User: The target is a TfoX N-terminal domain-containing protein from Gammaproteobacteria: MTISPGHEQFVEYVVDLSQVIGPVYSKRMFGGHGIFLEGVMFGLVFNSTLYFKVDSDSRERYVSRGLDPFSYERKGKTTNLNYYQAPEEVLDDLNHERLE

The starting nanobody is: QVQLAESGGGLVQPGGSLRLSCSASGGILGVLAMGWYRQAPGKQRELVASIYIILGGRTNYADSVKGRFTISRDNVEKRVYLEMNNLKPEDTAVYYCNAAGIGRAYWGQGTQVTVSS

Predicted starting complex, target first:
């Protein structure tokens, strides 16, 4: 597992691009960064990987695509946070201008 | 990539009602909020109503439509509805469905709503 020099830059990038939905901000959490809007965490960036919060309706779509859940281990306990790897189409959107 | 298709526009008398529908397809897992905008002739596009999927379905409305319009969603089918009641001539506009993800917004083609006697 590599904490790349680009992790913080990726977090800033995600936050900047997310401004289209409102005043998104980040906070250090769970060994990475939580991504928030109006006090609600909807995303998580860990080791330069973006994860989205899922609900009971969306979880099946992540699982069926083979996207992995994020789990957090602290003091020997593993906690599953109901966050799954962002699907490819989201990653493509994040890199839209860079690919053009 | 997200594709949006609107329906439900039309001509209605003042005081009447319409229900707009928008369906989203494609890469919908990256959509964080959906909503409706409108653009009247000679005016800039303005927000009408939005629903934040990531905020537990919290809704937001333009002051001019509060109490008359209701936005709702169907998470299973990724549809968003705009119920418009007590319509007024100033509600006449092209209504656009919008979906917003990180760094990108998607727009439908628009559906005309005309409120006239």
């Amino acid at each position: 597992m590599t904490i790349s020099p680009g992790h913080e830059q990726f977090v800033e990038y995600v936050v900047d691009l997310s401004q289209v939905i409102g005043p998104v901000y980040s906070k250090r959490m769970f060994g990475g960064h939580g991504i928030f809007l109006e006090g609600v965490m909807f995303g998580l960036v860990f080791n330069s990987t973006l994860y989205f919060k899922v609900d009971s309706d969306s979880r099946e779509r992540y699982v069926s695509r083979g996207l992995d859940p994020f789990s957090y281990e602290r003091k020997g306990k593993t906690t599953n946070l109901n966050y799954y790897q962002a699907p490819e189409e989201v990653l493509d959107d994040l890199n839209h201008e860079r690919l053009e | 990539q997200v594709q949006l298709a609107e329906s439900g526009g039309g001509l209605v008398q003042p005081g009447g009602s319409l229900r707009l529908s928008c369906s989203a397809s494609g890469g919908i897992l990256g959509v964080l909020a959906m909503g409706w905008y409108r653009q009247a002739p000679g005016k800039q596009r303005e927000l009408v109503a939005s629903i934040y999927i990531i905020l537990g379905g919290r809704t937001n409305y333009a002051d001019s439509v509060k109490g008359r319009f209701t936005i709702s969603r169907d998470n299973v089918e990724k549809r968003v509805y705009l119920e418009m009641n007590n319509l007024k001539p100033e509600d006449t506009a092209v209504y656009y469905c919008n979906a917003a993800g990180i760094g990108r917004a998607y727009w439908g083609q628009g559906t005309q709503v005309t409120v006239s006697s």

Where do they meet?

Reply: On a largely hydrophobic target patch including Leu17, Ile21, Leu37, Phe42 and Phe52, bordered by charged Glu38, Arg61 and Asp93. All three binder CDR loops reach it. Numbering is sequential along each chain, not an antibody scheme.

Every structure and outcome here is computed by a prediction model, not measured. Each step edits the parent, the best binder so far.

User: Would I28V+Y52L+G101E loosen the binder's grip?

Reply: Yes, its predicted grip loosens. In CDR2, Tyr52 hydrogen-bonds to the target's Ile21 backbone and rests against Ile21 and Leu37. Leucine, lacking a hydroxyl, keeps only Leu37. That may explain the loss, though the two edits at the interface's fringe could contribute.

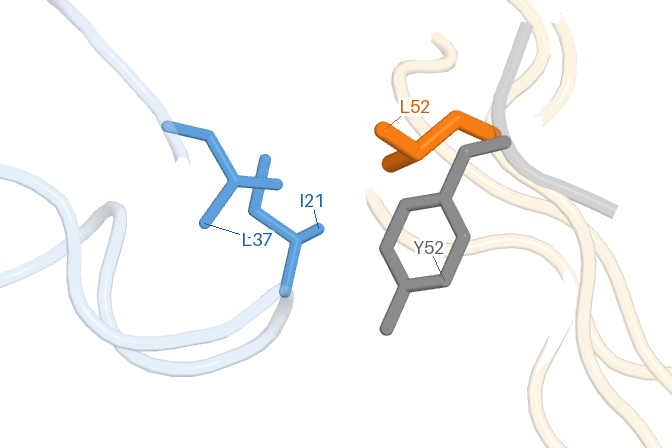
Y52L beside target Ile21 and Leu37, with the old side chain gray, the new one orange and target residues blue. Dashes in these pictures mark polar contacts in a single prediction; only those that persist from model to model count as bonds in the text.

User: Should R58M count as a gain in binding?

Reply: No, predicted binding is about neutral, so the parent stays. Arg58 in CDR2 forms a salt bridge with target Glu38, while methionine simply lies against it. A long, uncharged side chain apparently serves as well.

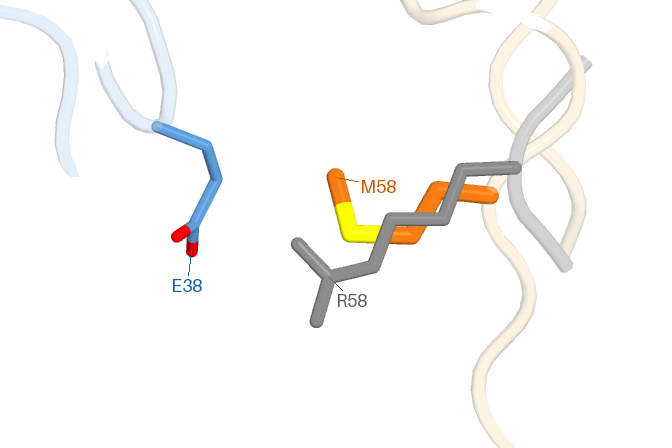
R58M beside target Glu38.

User: Would G27R+L29V+G30Q be a step backward?

Reply: Yes, predicted binding worsens, and the model cannot place the binder reliably. In the parent's CDR1, Leu29 nestles against target Arg61, Tyr62 and Pro87, while both glycines only graze the surface. Valine may fall short, or the larger replacements may crowd the loop.

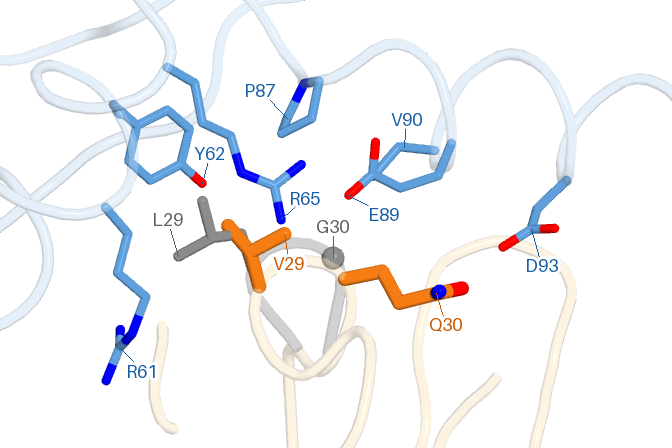
L29V and G30Q near target Arg61, Tyr62, Pro87 and Val90.

User: Would G30N+L32Y+L55K lose grip?

Reply: Yes, the predicted grip is far weaker, with no dependable binding position. The parent's Leu32 meets target Ile21, Phe42 and Phe52, and its Leu55 meets Leu37 and Val40. Extra bulk and charge plausibly suit these greasy spots poorly, though G30N may share the blame.

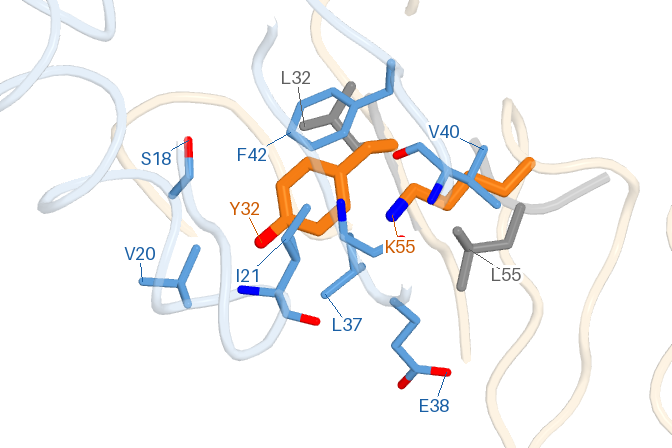
L32Y and L55K, overlaid on the parent's pose, near target Ile21, Leu37, Val40 and Phe42.

User: Is I54M+I102W+R104H a gain-of-binding variant?

Reply: No, it is predicted to lose binding, and its placement is uncertain. The parent's Ile54 contacts target Leu37 and Phe42. In CDR3, Ile102 sits among target Leu17, Phe52 and Leu94, and Arg104 lies against Asp93. Tryptophan may be too big, but no edit is isolated.

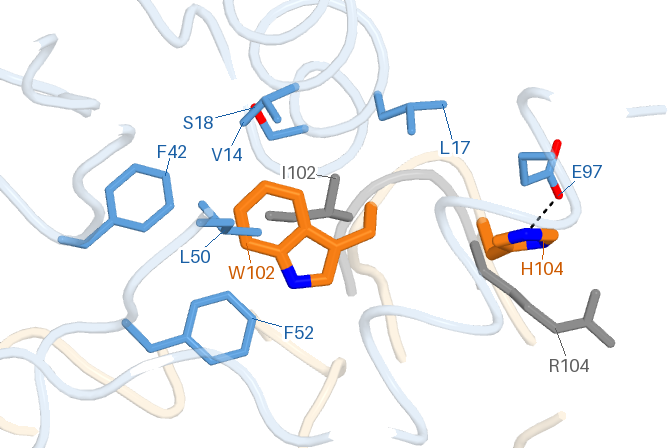
I102W and R104H near target Leu17, Phe42, Phe52 and Glu97.

User: Would A33R set the binder back?

Reply: No, it is a predicted step forward and becomes the parent. Ala33 in CDR1 makes no lasting contact. Arginine reaches target Ile21, lying against it and hydrogen-bonding to its backbone, so the added reach probably helps.

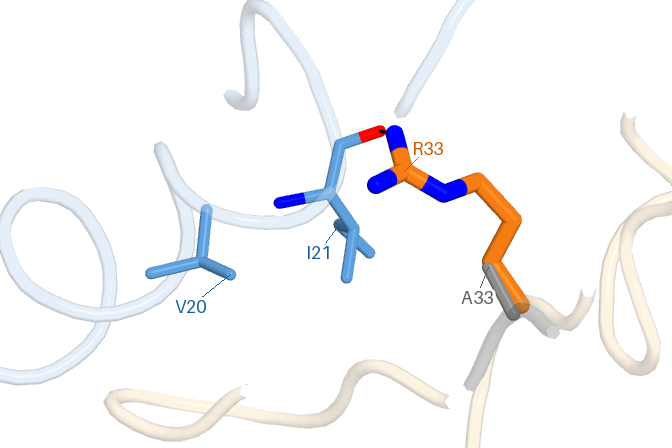
A33R beside target Val20 and Ile21.

User: Would I28T weaken the grip?

Reply: No, the predicted grip stays about the same, and the edit is not kept. Ile28 in CDR1 only brushes target Arg61. Threonine hydrogen-bonds to it, but a bond at the rim may do little more than replace one to water.

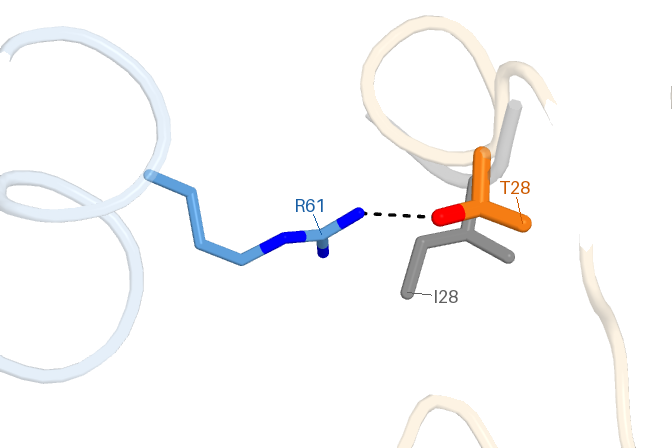
I28T beside target Arg61.

User: Should I28T+M34L+G103A be considered a gain?

Reply: Yes, it gains predicted binding, and all three edits carry forward. Gly103 in CDR3 makes a backbone hydrogen bond with target Leu17, whereas alanine settles against Asp93 and Leu94. Binder Ile102 trades Leu17 for Val14, Phe42 and a backbone bond with Ser18, while Arg33 loses its bond to Ile21.

Thr28 only skims the target and Leu34 has no steady contact, so the CDR3 rearrangement is a plausible but unproven cause.

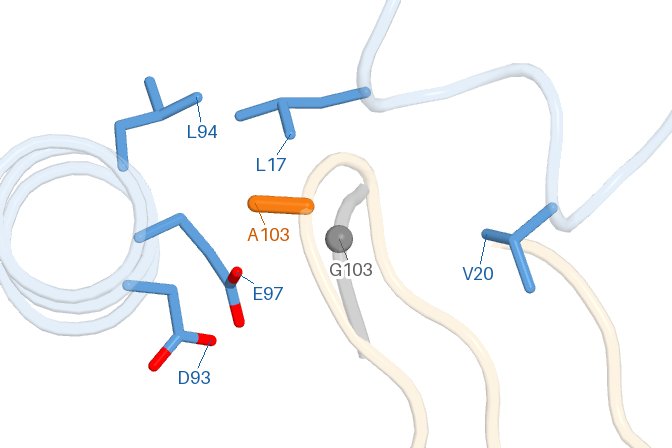
G103A near target Leu17, Asp93 and Leu94.

User: Is G30A a step backward?

Reply: No, the prediction is more like standing still, so the parent remains. Gly30 grazes target Phe52, Pro87 and Val90. Alanine's methyl rests on Val90, and binder Leu32 picks up Phe52, without evident benefit.

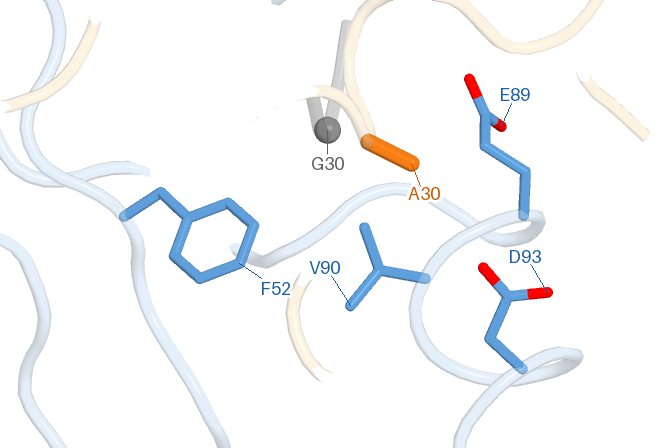
G30A near target Phe52 and Val90.

User: Would R58G cost the binder grip?

Reply: Yes, its predicted grip loosens sharply. The salt bridge to target Glu38 disappears, and binder Tyr52 stops leaning on Ile21. Since methionine was tolerated earlier, the likely problem is the missing side chain or a floppier loop, more than the charge.

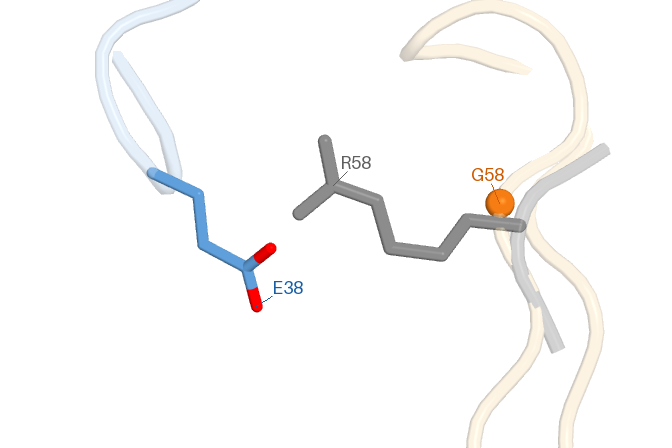
R58G beside target Glu38.

User: Does R33K gain binding?

Reply: No, it is predicted to be roughly neutral, and arginine stays. In this parent, Arg33 touches target Ile21 and hydrogen-bonds to Val20's backbone. Lysine keeps only the Ile21 contact, suggesting that reach matters more than the bond.

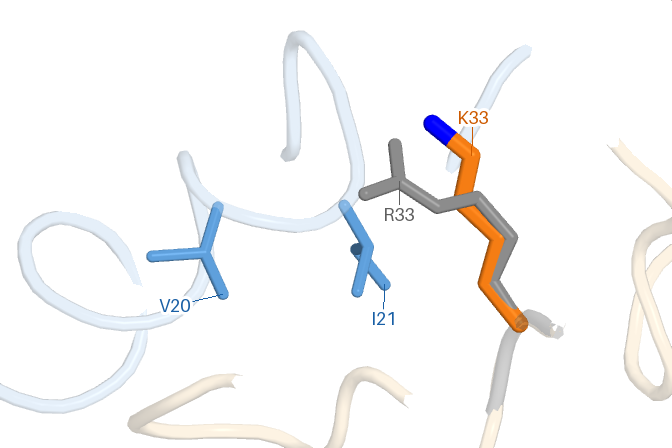
R33K beside target Val20 and Ile21.

User: Would Y52L+R58G+A103G be a setback?

Reply: Yes, predicted binding worsens greatly, and the binder shifts position. Leu52 lacks tyrosine's hold on target Ile21, Gly58 abandons Glu38, and binder Leu55 leaves Leu37 and Val40. Gly103 swaps Asp93 and Leu94 for its old bond to Leu17. R58G was very costly alone, so it could explain much of this.

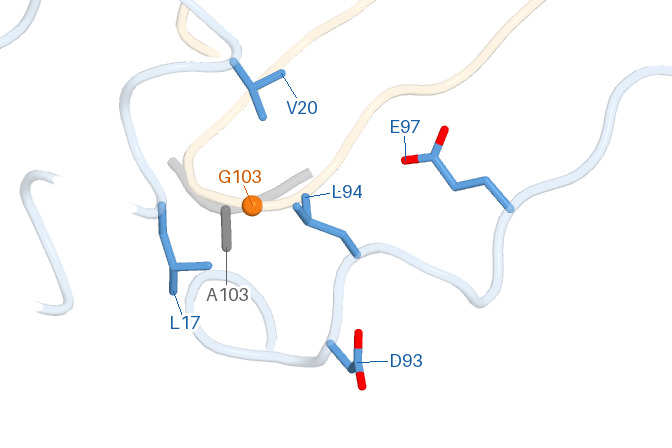
A103G near target Leu17, Asp93 and Leu94.

User: Would G30A+G101K+A105H lose grip on the target?

Reply: No, its predicted grip tightens, making it the new parent. Ala30 fits against target Phe52 and Pro87. In CDR3, His105 reaches Val20, where alanine had no steady contact. Lys101 extends glycine's faint contacts toward acidic Glu89 and Asp93, which may suit its charge. Meanwhile binder Arg33 loses its Val20 bond, and Ile102 leaves Phe42 and Leu94.

G30A alone was neutral, which points to the CDR3 edits or the combination.

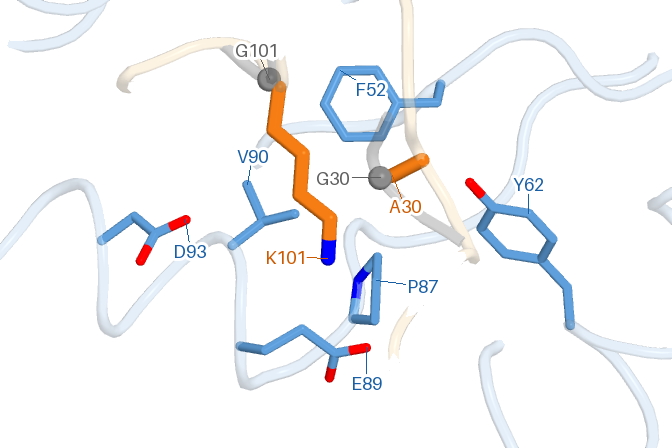
G30A and G101K near target Phe52, Pro87, Glu89 and Asp93.

User: Should A30M+R33Y+L55G count as a gain?

Reply: No, it loses a great deal of predicted binding. Met30 adds target Tyr62 and Val90, and Tyr33 contacts Leu37 and bonds to Ile21's backbone. But Gly55 gives up leucine's snug fit with Leu37 and Val40, while binder Tyr52 and Ile102 lose their bonds to the target's backbone. The new contacts apparently cannot compensate.

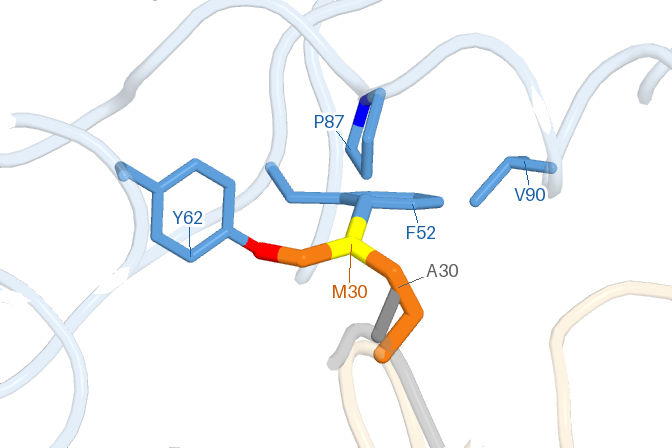
A30M near target Phe52, Tyr62, Pro87 and Val90.

User: Would A30G+I54L+A103G move things backward?

Reply: Yes, far backward in the prediction. Leu54 keeps isoleucine's contact with target Phe42, but Gly30 only skims Phe52. Gly103 regains its Leu17 bond, while binder Ile102 loses its Ser18 bond and Arg104 no longer lies against Asp93. The two methyls may help seat the loops, though I54L could also matter.

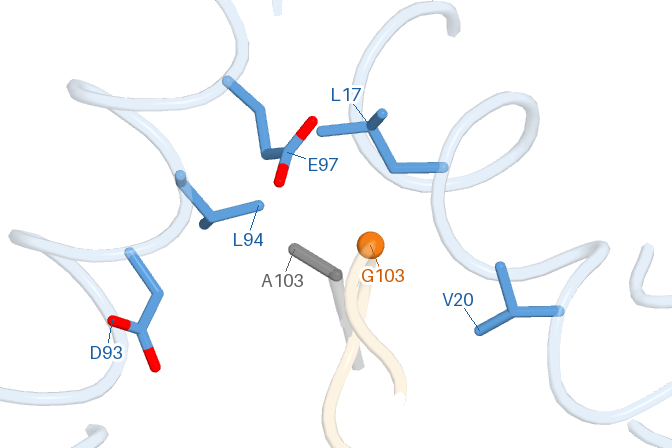
A103G near target Leu17, Asp93 and Leu94.

User: Would the grip slip with L55R+K101E+R104P?

Reply: Yes, it is predicted to slip badly, with no trustworthy pose. Arg55 brings charge to where leucine meets target Leu37 and Val40. Glu101 could repel target Glu89 and Asp93, and proline cannot make Arg104's salt bridge with Asp93. Any of these might be responsible.

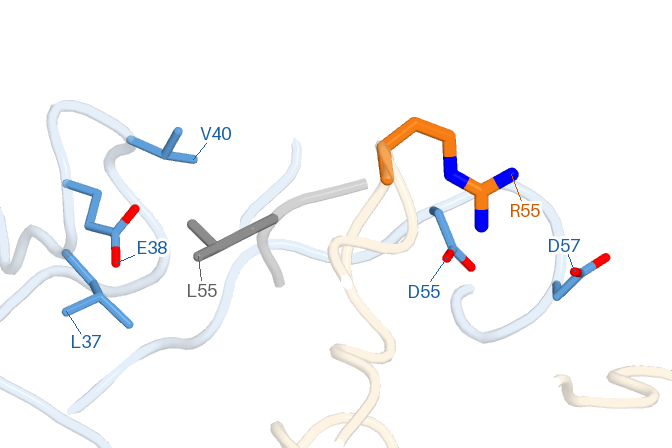
L55R, overlaid on the parent's pose, near target Leu37, Glu38 and Val40.

User: Is G27E+L32P+R33G a gain in binding?

Reply: No, the predicted loss is large. Glu27 puts a negative charge against target Glu89, which glycine only grazed. Pro32 keeps Ile21 but loses Phe42, Gly33 loses arginine's light contacts, and binder Arg104's salt bridge breaks. Repulsion and a distorted CDR1 may both contribute.

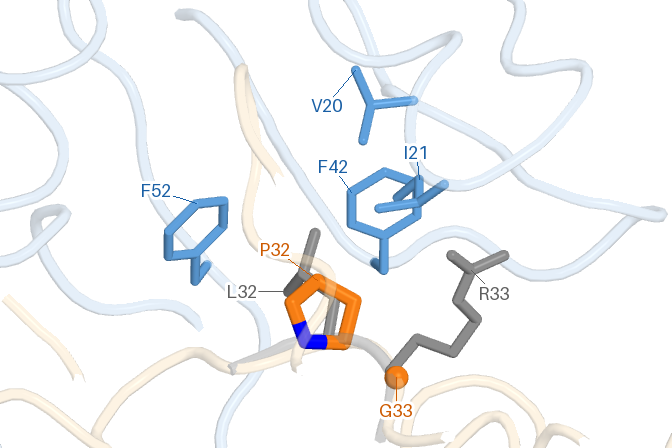
L32P and R33G near target Val20, Ile21 and Phe42.

User: Would I54G+A103V+Y106N be a step backward?

Reply: Yes, predicted binding is far worse, and the model finds no convincing placement. Glycine removes the side chain covering target Phe42. Valine may crowd Ala103's space between target Leu17 and Asp93, and asparagine may be too short for Tyr106's hydrogen bond to Asp93.

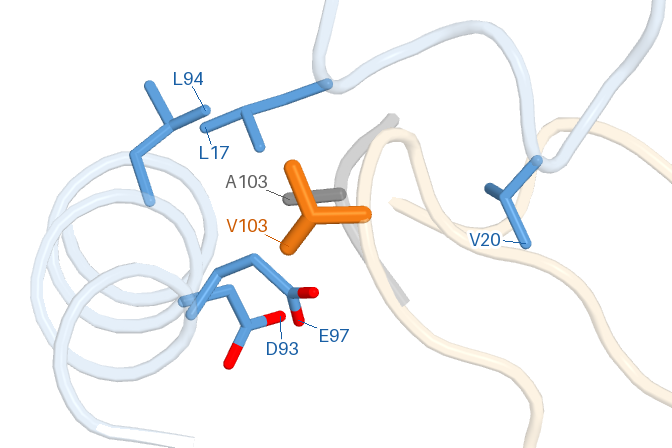
A103V near target Leu17, Asp93 and Leu94.

User: Would Y52A+R104Y+Y106E loosen the hold?

Reply: Yes, the predicted hold is far looser, leaving the pose unresolved. The edits remove the side chains that bond to target Ile21's backbone and to Asp93, and glutamate may repel that aspartate. Their separate effects are unknown.

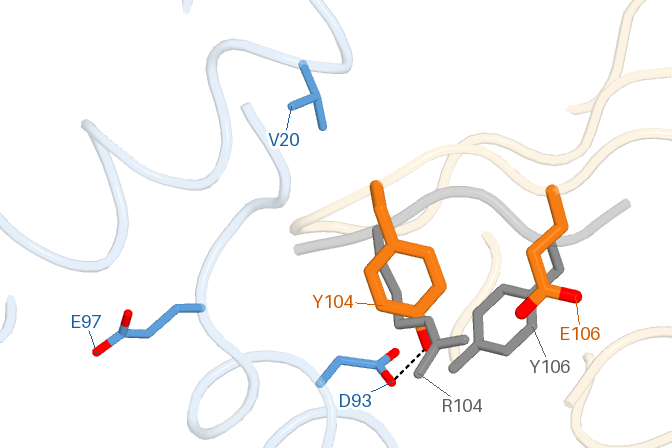
R104Y and Y106E near target Val20, Asp93 and Glu97.

User: Which design comes out best?

Reply: The one carrying I28T+G30A+A33R+M34L+G101K+G103A+A105H, with a confidently modelled interface and predicted binding far better than the start's: QVQLAESGGGLVQPGGSLRLSCSASGGTLAVLRLGWYRQAPGKQRELVASIYIILGGRTNYADSVKGRFTISRDNVEKRVYLEMNNLKPEDTAVYYCNAAKIARHYWGQGTQVTVSS

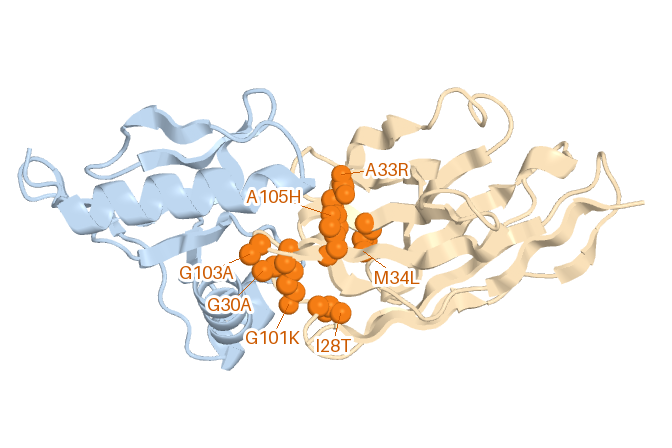
The final complex, with the target pale blue, the binder pale orange and side chains that differ from the start as orange spheres.

User: What does this target want from a binder?

Reply: The predictions favor medium-sized hydrophobic side chains across the patch: binder Leu29 on target Tyr62 and Pro87, Leu32 and Ile54 on Phe42, Leu55 on Leu37 and Val40, and Ile102 on Val14 and Phe52. Alanine suits binder positions 30 and 103.

Around that core, they favor Tyr52 bonding to target Ile21's backbone, Arg104 and Tyr106 engaging target Asp93, and Lys101 and His105 nearby. Long side chains suit binder positions 33 (arginine or lysine) and 58 (arginine or methionine).

They disfavor glycine at 58. Less certainly, because those edits come in groups, they disfavor charge or glycine at 55, extra bulk at 32 or 102, proline in the contact loops, and acidic residues facing target Glu89 or Asp93.